The target is the DUF7344 domain-containing protein from Haloarcula sp. Atlit-7R, and the binder is a nanobody; residues are numbered sequentially along each chain.

Target sequence: MTNRSAFPELSDTEYHSLLSSKRRRATLVALADQEHPVDLTDLAVAVGAHETNTPASEVAVDDLVVLSLHHHHLPKMNDLGVLDYDPKTKRVR

Starting nanobody: QVQLQESGGGLVQAGGSLRLSCAASGSVSSRYFMTWYRQAPGKQREWVATMLTSDLKEYASSVEGRFTLSRDNAKNTVYLQMNSLKPEDTAVYYCNLFQRRDFYWGQGTQVTVSS

Predicted starting complex, target first:
């Protein structure tokens, strides 16, 4: 089993790229307060709640948030090694 | 493995100030993200503030302008300066650290603001 401490740390460029998106920053914060693995839909609600300073119970699923997470942000974060995203099951580990 | 220890909580009158500390020990990365949460009895845990970098900090609207994050990299410690405290700030404050795909939680420190 690969030891997580053996993954290379992000380069300066990768680090700034990760954090350049408000949505990716919101995703990192939202993931801290979720039970893992997290379904894409639940994550999208949590991300939307964080971005709007609204309790998650009051936030409806926003299709634009879901689409951007599924097609852009989660694949990028997975490639950077900061999370595991399976696009077939739509779960973040 | 990382351990987190919150400190600096206590009893303070409304309008007062406290400084919370979250000290990380163990295998701490040079690149970690630190978040403060709080939870009052019978309520959901609430996001308070996140330090993403020394220059990139985010605050909940309920605390913006009153709470300030700072960091001491030599001590792997993040501080939450809490000014103009209100009774509604009463809660157990928890720090969370994210590094290398992992989240770590502290045990919490009680903040009580009396009117």
């Amino acid at each position: 089993m690969t030891n997580r401490s053996a993954f290379p740390e992000l380069s300066d460029t990768e680090y700034h790229s990760l954090l350049s998106s408000k949505r990716r920053r919101a995703t990192l914060v939202a993931l801290a307060d979720q039970e893992h693995p997290v379904d894409l839909t639940d994550l999208a609600v949590a991300v939307g709640a964080h971005e709007t300073n609204t309790p998650a119970s009051e936030v409806a699923v926003d299709d634009l948030v879901v689409l951007s997470l599924h097609h852009h942000h989660l694949p990028k974060m997975n490639d950077l090694g900061v999370l595991d995203y399976d696009p077939k099951t739509k779960r973040v580990r | 493995q990382v351990q987190l220890q919150e400190s600096g909580g206590g009893l303070v009158q409304a309008g007062g100030s406290l400084r919370l500390s979250c000290a990380a020990s163990g295998s701490v990365s040079s690149r970690y993200f630190m978040t403060w949460y709080r939870q009052a009895p019978g309520k959901q845990r609430e996001w308070v503030a996140t330090m993403l970098t020394s220059d990139l900090k985010e605050y909940a609207s309920s605390v913006e302008g009153r709470f300030t994050l700072s960091r001491d990299n030599a001590k792997n410690t993040v501080y939450l300066q809490m000014n103009s405290l209100k009774p509604e700030d009463t809660a157990v404050y928890y720090c969370n650290l994210f590094q290398r795909r992992d989240f770590y939680w502290g045990q919490g420190t009680q903040v009580t603001v009396s009117s």

Everything here is computed rather than measured: the structures are models, and each change in binding reflects how a structure prediction model scores that variant's interface.

The first edit is F33V, in CDR1, which replaces a large aromatic side chain with a small branched one. Computed binding stays about where it was, so F33 remains in the current lead. In the starting design, F33 packs against the target's Y15, L19 and L28. V33 keeps only a marginal touch on Y15, as expected from a much smaller side chain. Elsewhere, S30 gains a backbone hydrogen bond to the target's E9 and F98 reaches V82, while S61 loses its backbone hydrogen bond to N53. These gains may offset the lost packing.

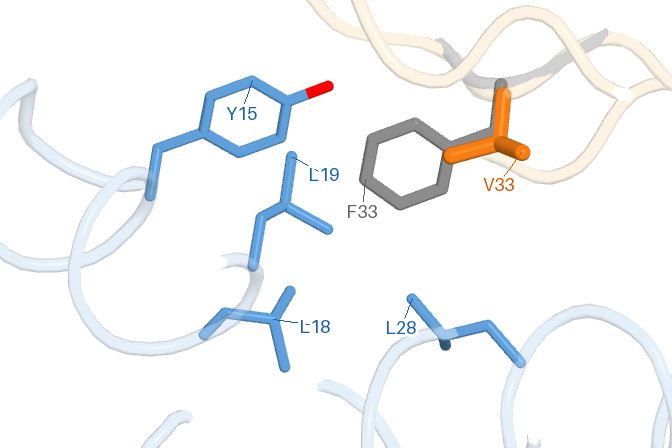
Close-up of F33V, with the old side chain in gray, the new one in orange and the target's Y15, L18, L19 and L28 in blue. Here and below, any dashes link polar atoms that lie close in one sampled model; the text goes by what most predictions agree on, which may be fewer bonds.

The next round returns to the same position with F33I, which is also branched and aliphatic but one carbon larger than valine. This edit is predicted to boost binding by a large margin, and I33 is carried forward. The contacts don't explain why. F33 packs firmly on the target's Y15, L19 and L28, whereas I33 meets the same three residues only lightly, and R101 in CDR3 gives up its packing on G81. What can be said is that an aliphatic side chain suits this greasy patch, and that the small difference in size between valine and isoleucine matters to the prediction.

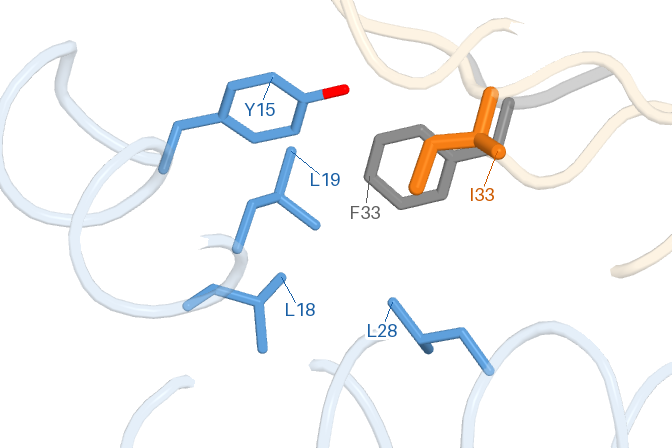
Close-up of F33I beside the target's Y15, L18, L19 and L28.

L52Y moves to CDR2, exchanging an aliphatic side chain for a larger aromatic one that carries a hydroxyl. The modelled interaction gets much weaker, and L52 stays. In the current lead, L52 packs on the target's L19 and R25, and its backbone hydrogen-bonds to Y15. With Y52, the model no longer places the binder reliably, so there are no new contacts to read. A plausible reason is that tyrosine brings extra bulk and a polar group to a spot that leucine fills with purely nonpolar contact.

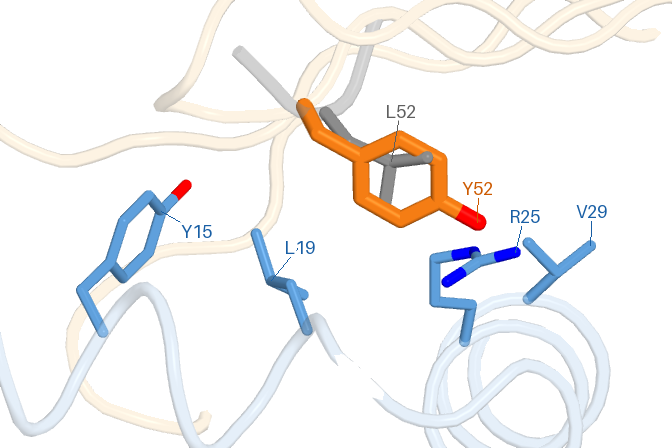
Close-up of L52Y, laid onto the earlier design's pose, with the target's Y15, L19, R25 and V29.

R31D, in CDR1, reverses the charge of a side chain from positive to negative. It is predicted to bind far worse, and the current lead keeps R31. There, R31 forms a salt bridge with the target's D12 and packs on both D12 and Y15. D31 retains only the packing on Y15, and S29 nearby loses its hydrogen bond to E9. The likely reason is charge: an aspartate facing an aspartate should repel, where arginine attracted.

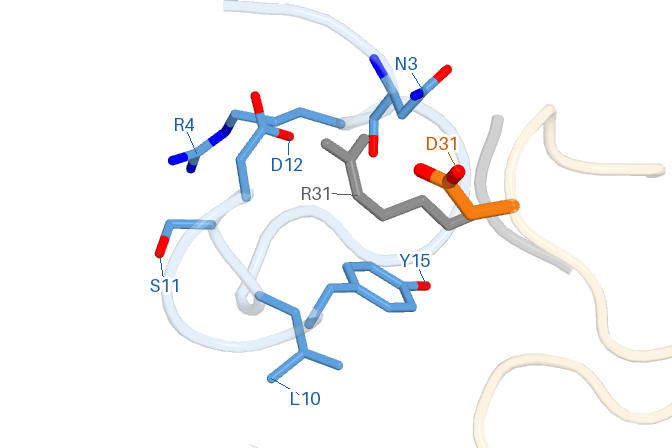
Close-up of R31D, with the target's N3, R4, L10, S11, D12 and Y15.

In CDR3, R101I swaps a long, positively charged side chain for an aliphatic one. Computed binding goes down sharply, so R101 stays. Before the edit, R101 pairs with the target's D84 in a salt bridge and lies against F7 and V82. I101 packs on V82 and L83 instead, but it has no charge to offer D84. R100, next door, also loses its salt bridge with the target's E9. The loss of charge pairing probably outweighs the new nonpolar contact.

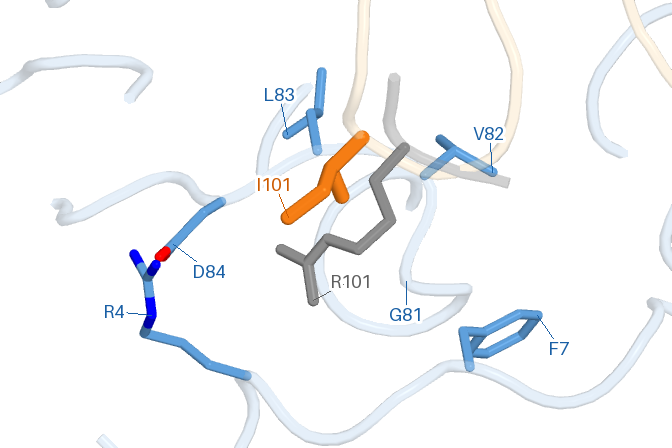
Close-up of R101I, with the target's R4, F7, G81, V82, L83 and D84.

Two edits come together in the next round: R31H in CDR1 and L52Y in CDR2. The pair is predicted to diminish binding severely, and neither change is kept. In the current lead, R31 holds the target's D12 through a salt bridge and packs on Y15, while L52 packs on L19 and R25. In the double variant the model settles on no dependable placement, so the contacts of H31 and Y52 can't be read. L52Y did just as badly alone, which makes it a likely contributor, but this round by itself can't divide the blame.

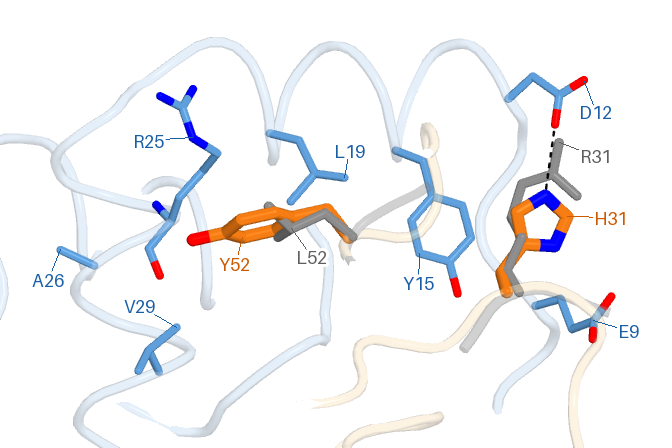
Close-up of R31H and L52Y together, with the target's E9, D12, Y15, L19, R25, A26 and V29.

R31H is then made alone, replacing the long arginine with a shorter, aromatic side chain that can still hydrogen-bond. The modelled interaction gets stronger, and H31 enters the current lead. Where R31 had a salt bridge with the target's D12, H31 has a hydrogen bond to it, and the packing on D12 and Y15 is preserved. The neighboring Y32 adds a backbone hydrogen bond to Y15. Histidine seems to suit this spot because it combines a polar link to an acidic residue with a flat ring beside an aromatic one. The result also suggests that R31H was not what spoiled the preceding pair.

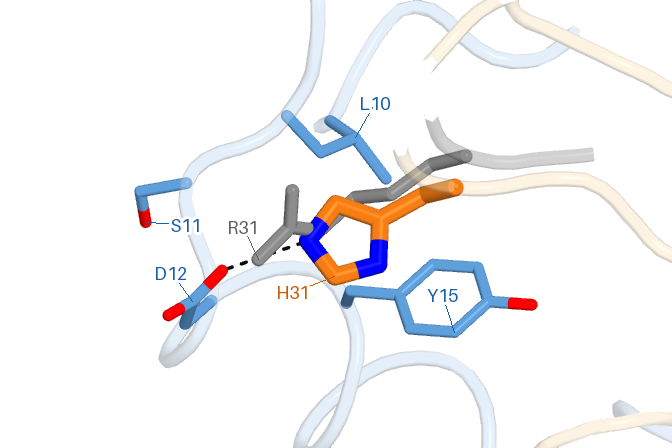
Close-up of R31H, with the target's L10, S11, D12 and Y15.

Another pair follows, both in CDR2: L52F, which turns an aliphatic side chain into an aromatic one, and K57I, which removes a positive charge. Together they are predicted to bind better, and both are carried forward. F52 keeps everything L52 had, namely the backbone hydrogen bond to the target's Y15 and the packing on L19 and R25, and extends its packing to V29. T53 now packs on Y15 as well. Position 57 has no steady contact with the target before or after. The wider nonpolar surface of phenylalanine may account for the gain, but since the edits came together, a contribution from K57I can't be excluded.

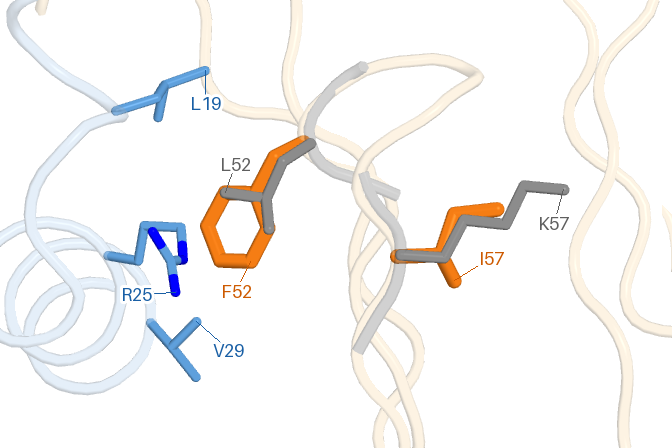
Close-up of L52F and K57I, with the target's L19, R25 and V29.

L56I, at another CDR2 position, trades one aliphatic side chain for another of the same size but different branching. Computed binding is practically unchanged, and L56 stays. Leucine packs on the target's R25, and so does isoleucine, with no other contact gained or lost. Given the near-identical size and polarity, an even result is unsurprising: this contact seems to ask for a nonpolar side chain without being particular about which of these two it gets.

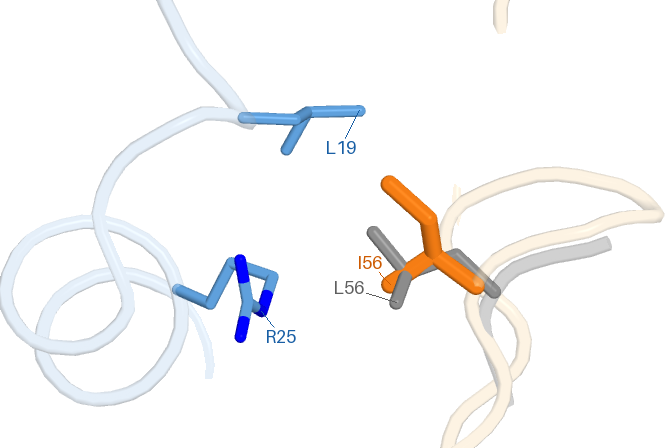
Close-up of L56I, with the target's L19 and R25.

H31W returns to CDR1 and puts a larger aromatic ring where histidine now sits. Predicted binding comes out about level, so H31 is retained. W31 still packs on the target's Y15 but loses both the hydrogen bond to D12 and the packing on it. S30 picks up a backbone hydrogen bond to E9, while T53 lets go of Y15. Perhaps the larger aromatic surface makes up for the missing polar link.

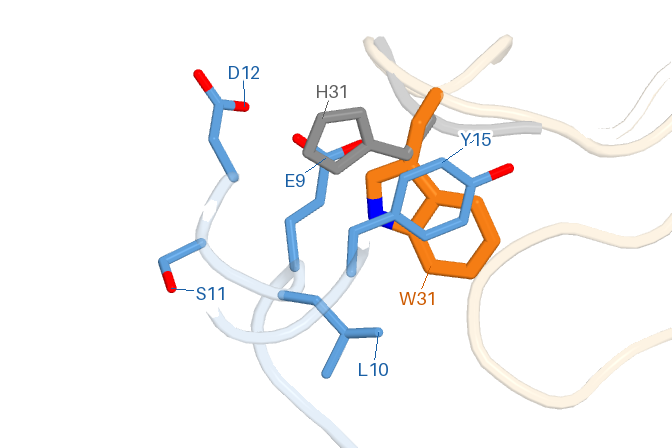
Close-up of H31W, with the target's E9, L10, S11, D12 and Y15.

D102S, in CDR3, replaces a negatively charged side chain with a small, neutral, polar one. The edit is predicted to weaken binding drastically, and D102 stays. Neither D102 nor S102 has a steady contact with the target, yet the whole pose shifts. S30 loses its hydrogen bond to the target's E9, and F52 loses its backbone hydrogen bond to Y15. The contacts show the consequence rather than the cause; D102 may matter indirectly, through the arrangement of the binder itself.

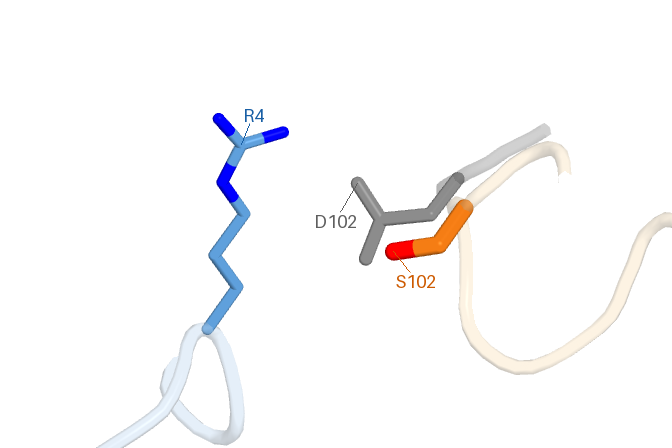
Close-up of D102S, with the target's R4.

The next round combines L56N in CDR2, which makes an aliphatic side chain polar, with F98Y in CDR3, which adds a hydroxyl to an aromatic ring. Computed binding falls steeply, and both original residues are kept. In the current lead, L56 packs on the target's R25, and F98 packs on L28 and V82. The variant gives no trustworthy arrangement to compare. Both edits bring polarity to side chains that make nonpolar contacts, which could be the trouble, but nothing here separates one from the other.

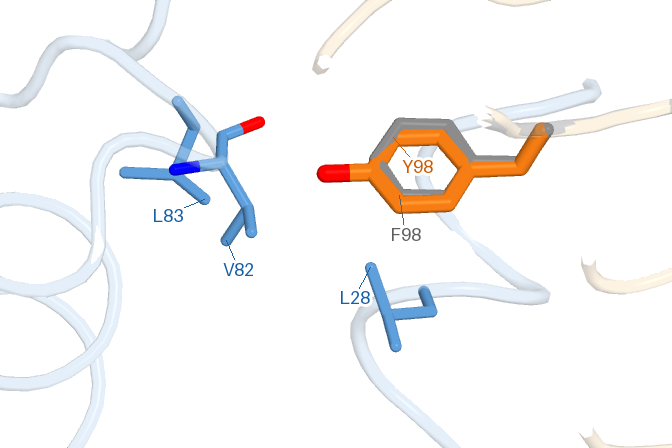
Close-up of F98Y, laid onto the earlier design's pose, with the target's L28, V82 and L83.

D102E revisits CDR3, keeping the negative charge while lengthening the side chain by one carbon. It is predicted to bind much worse, so D102 remains. As with serine, there is no steady contact with the target at this position in either form, but the pose moves, and T53 loses its packing on the target's Y15. Because glutamate retains the charge, charge alone can't be what the position needs. Its size or shape may matter too, though the contacts don't say how.

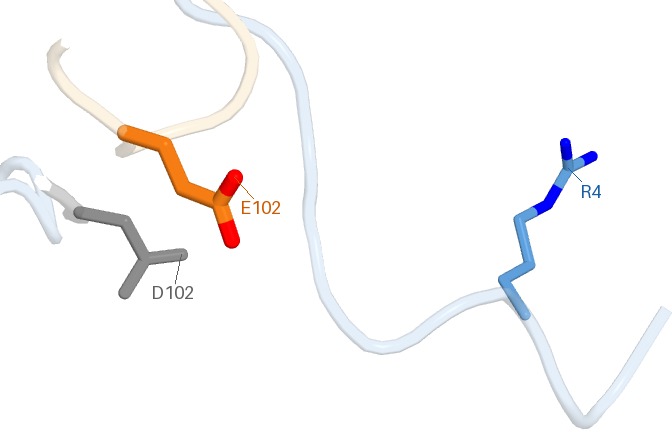
Close-up of D102E, with the target's R4.

H31G strips the CDR1 position of its side chain altogether. The modelled interaction gets far weaker, and H31 stays in the current lead. Histidine hydrogen-bonds to the target's D12 and packs on D12 and Y15; glycine has no side chain with which to do either. The model finds no settled pose for the variant, so any replacement contacts remain unknown. The simplest inference is that this position needs a side chain to engage the target.

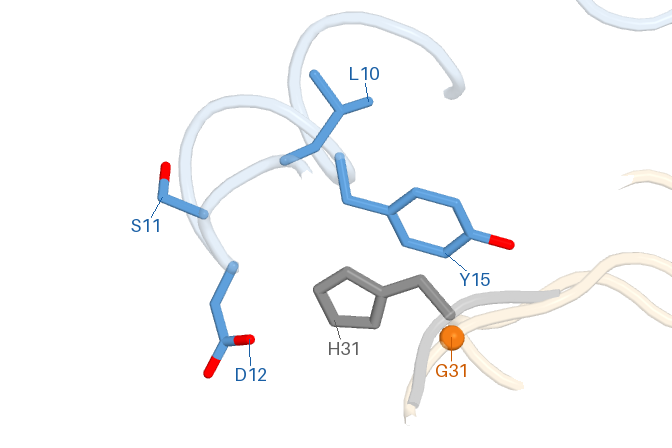
Close-up of H31G, laid onto the earlier design's pose, with the target's L10, S11, D12 and Y15.

S29G, also in CDR1, removes a small hydroxyl-bearing side chain. Binding is predicted to get worse, though not drastically, and S29 is kept. S29 hydrogen-bonds to the target's E9, while G29 has only a faint contact there. S30 adds a backbone hydrogen bond to the same glutamate, but R45, in the framework, loses its salt bridge with D33. The lost polar contacts offer a reasonable explanation, with the new bond at S30 apparently not enough to compensate.

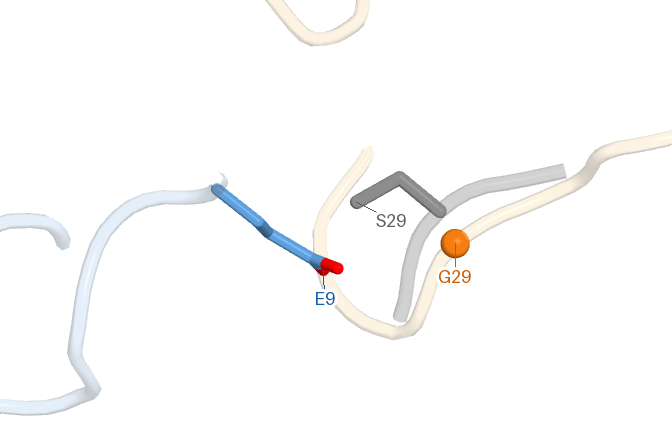
Close-up of S29G, with the target's E9.

F52S in CDR2 and F103W in CDR3 are made together, the first shrinking an aromatic side chain to a small polar one, the second enlarging another. The pair is predicted to diminish binding greatly, and neither is carried forward. F52 packs on the target's L19, R25 and V29 and has a backbone hydrogen bond to Y15; S52 retains only slight contact with Y15 and L19. W103 keeps the packing of F103 on L31 and A32 and adds a hydrogen bond to the backbone of L28. Other contacts rearrange: S30 loses its bond to E9 and Y37 its packing on A32 and D33, while T53 gains a backbone hydrogen bond to Y15. The lost nonpolar surface at position 52 is a natural suspect, but the pairing leaves the share of F103W open.

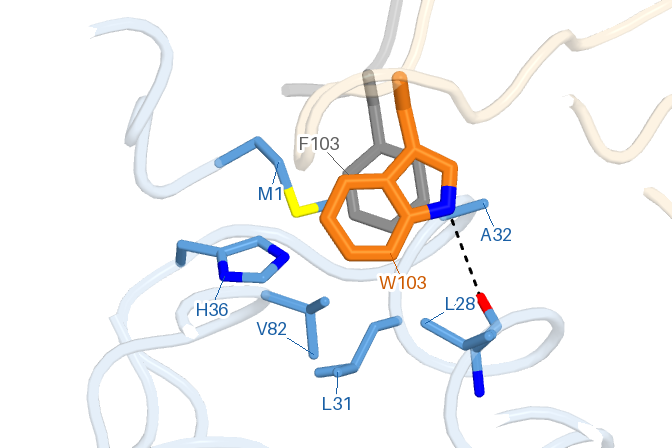
Close-up of F103W, with the target's M1, L28, L31, A32, H36 and V82.

F52Y adds a single hydroxyl to the CDR2 ring. Computed binding drops heavily, and F52 stays. The pose shifts; Y52 packs only on the target's L19, losing R25, V29 and the backbone hydrogen bond to Y15, and S30 loses its hydrogen bond to E9. Since the two side chains differ only by that hydroxyl, its polarity or slight extra bulk is the probable problem, in keeping with the earlier result for L52Y.

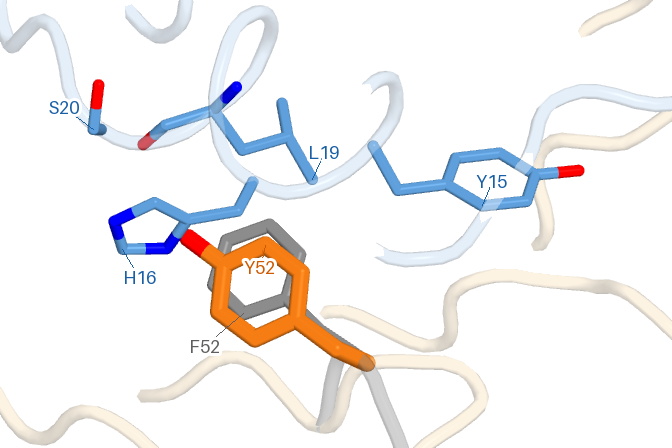
Close-up of F52Y, with the old binder laid onto the new pose and the target's Y15, H16, L19 and S20.

The best design overall carries F33I, R31H, L52F and K57I, and its predicted binding is far stronger than that of the starting nanobody.

Final nanobody: QVQLQESGGGLVQAGGSLRLSCAASGSVSSHYIMTWYRQAPGKQREWVATMFTSDLIEYASSVEGRFTLSRDNAKNTVYLQMNSLKPEDTAVYYCNLFQRRDFYWGQGTQVTVSS

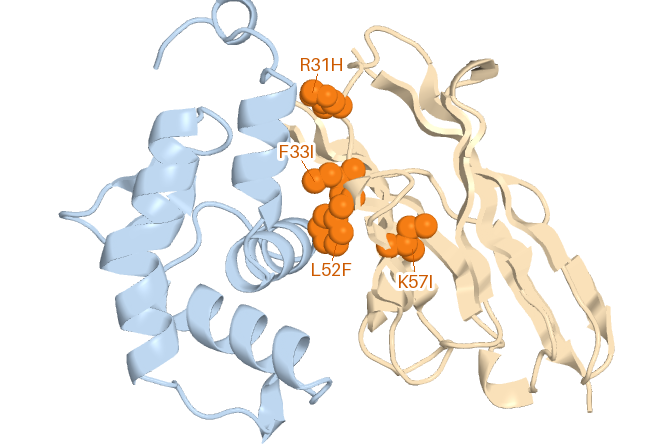
The whole final complex, with the target in pale blue, the binder in pale orange and the side chains that differ from the start shown as orange spheres.

What the predictions favor on this target is a nonpolar center ringed by well-matched charges. Position 52 wants a purely nonpolar side chain against L19, R25 and V29: phenylalanine looks best, though it arrived with K57I, and tyrosine fails on every attempt. At 33, isoleucine is clearly preferred over phenylalanine or valine, for reasons the contacts leave open. Position 56 accepts leucine or isoleucine against R25. F98 and F103 supply further nonpolar contact with L28, V82, L31 and A32, but they were altered only alongside other edits, so their own tolerance is unsettled.

Around that center, position 31 should offer D12 and Y15 a side chain that can engage them. Histidine does this best, tryptophan matches it, arginine is serviceable, and aspartate or glycine should be avoided. S29 is worth keeping for its hydrogen bond to E9, and R101 for its salt bridge with D84. R45 and E58 make similar charge pairs with D33 and R25, though neither was varied. D102 is best left alone, since even glutamate is predicted to disrupt the pose. In short, the predictions advise against putting polar groups into the nonpolar center, placing like charges opposite each other, or judging a residue unimportant merely because it doesn't touch the target.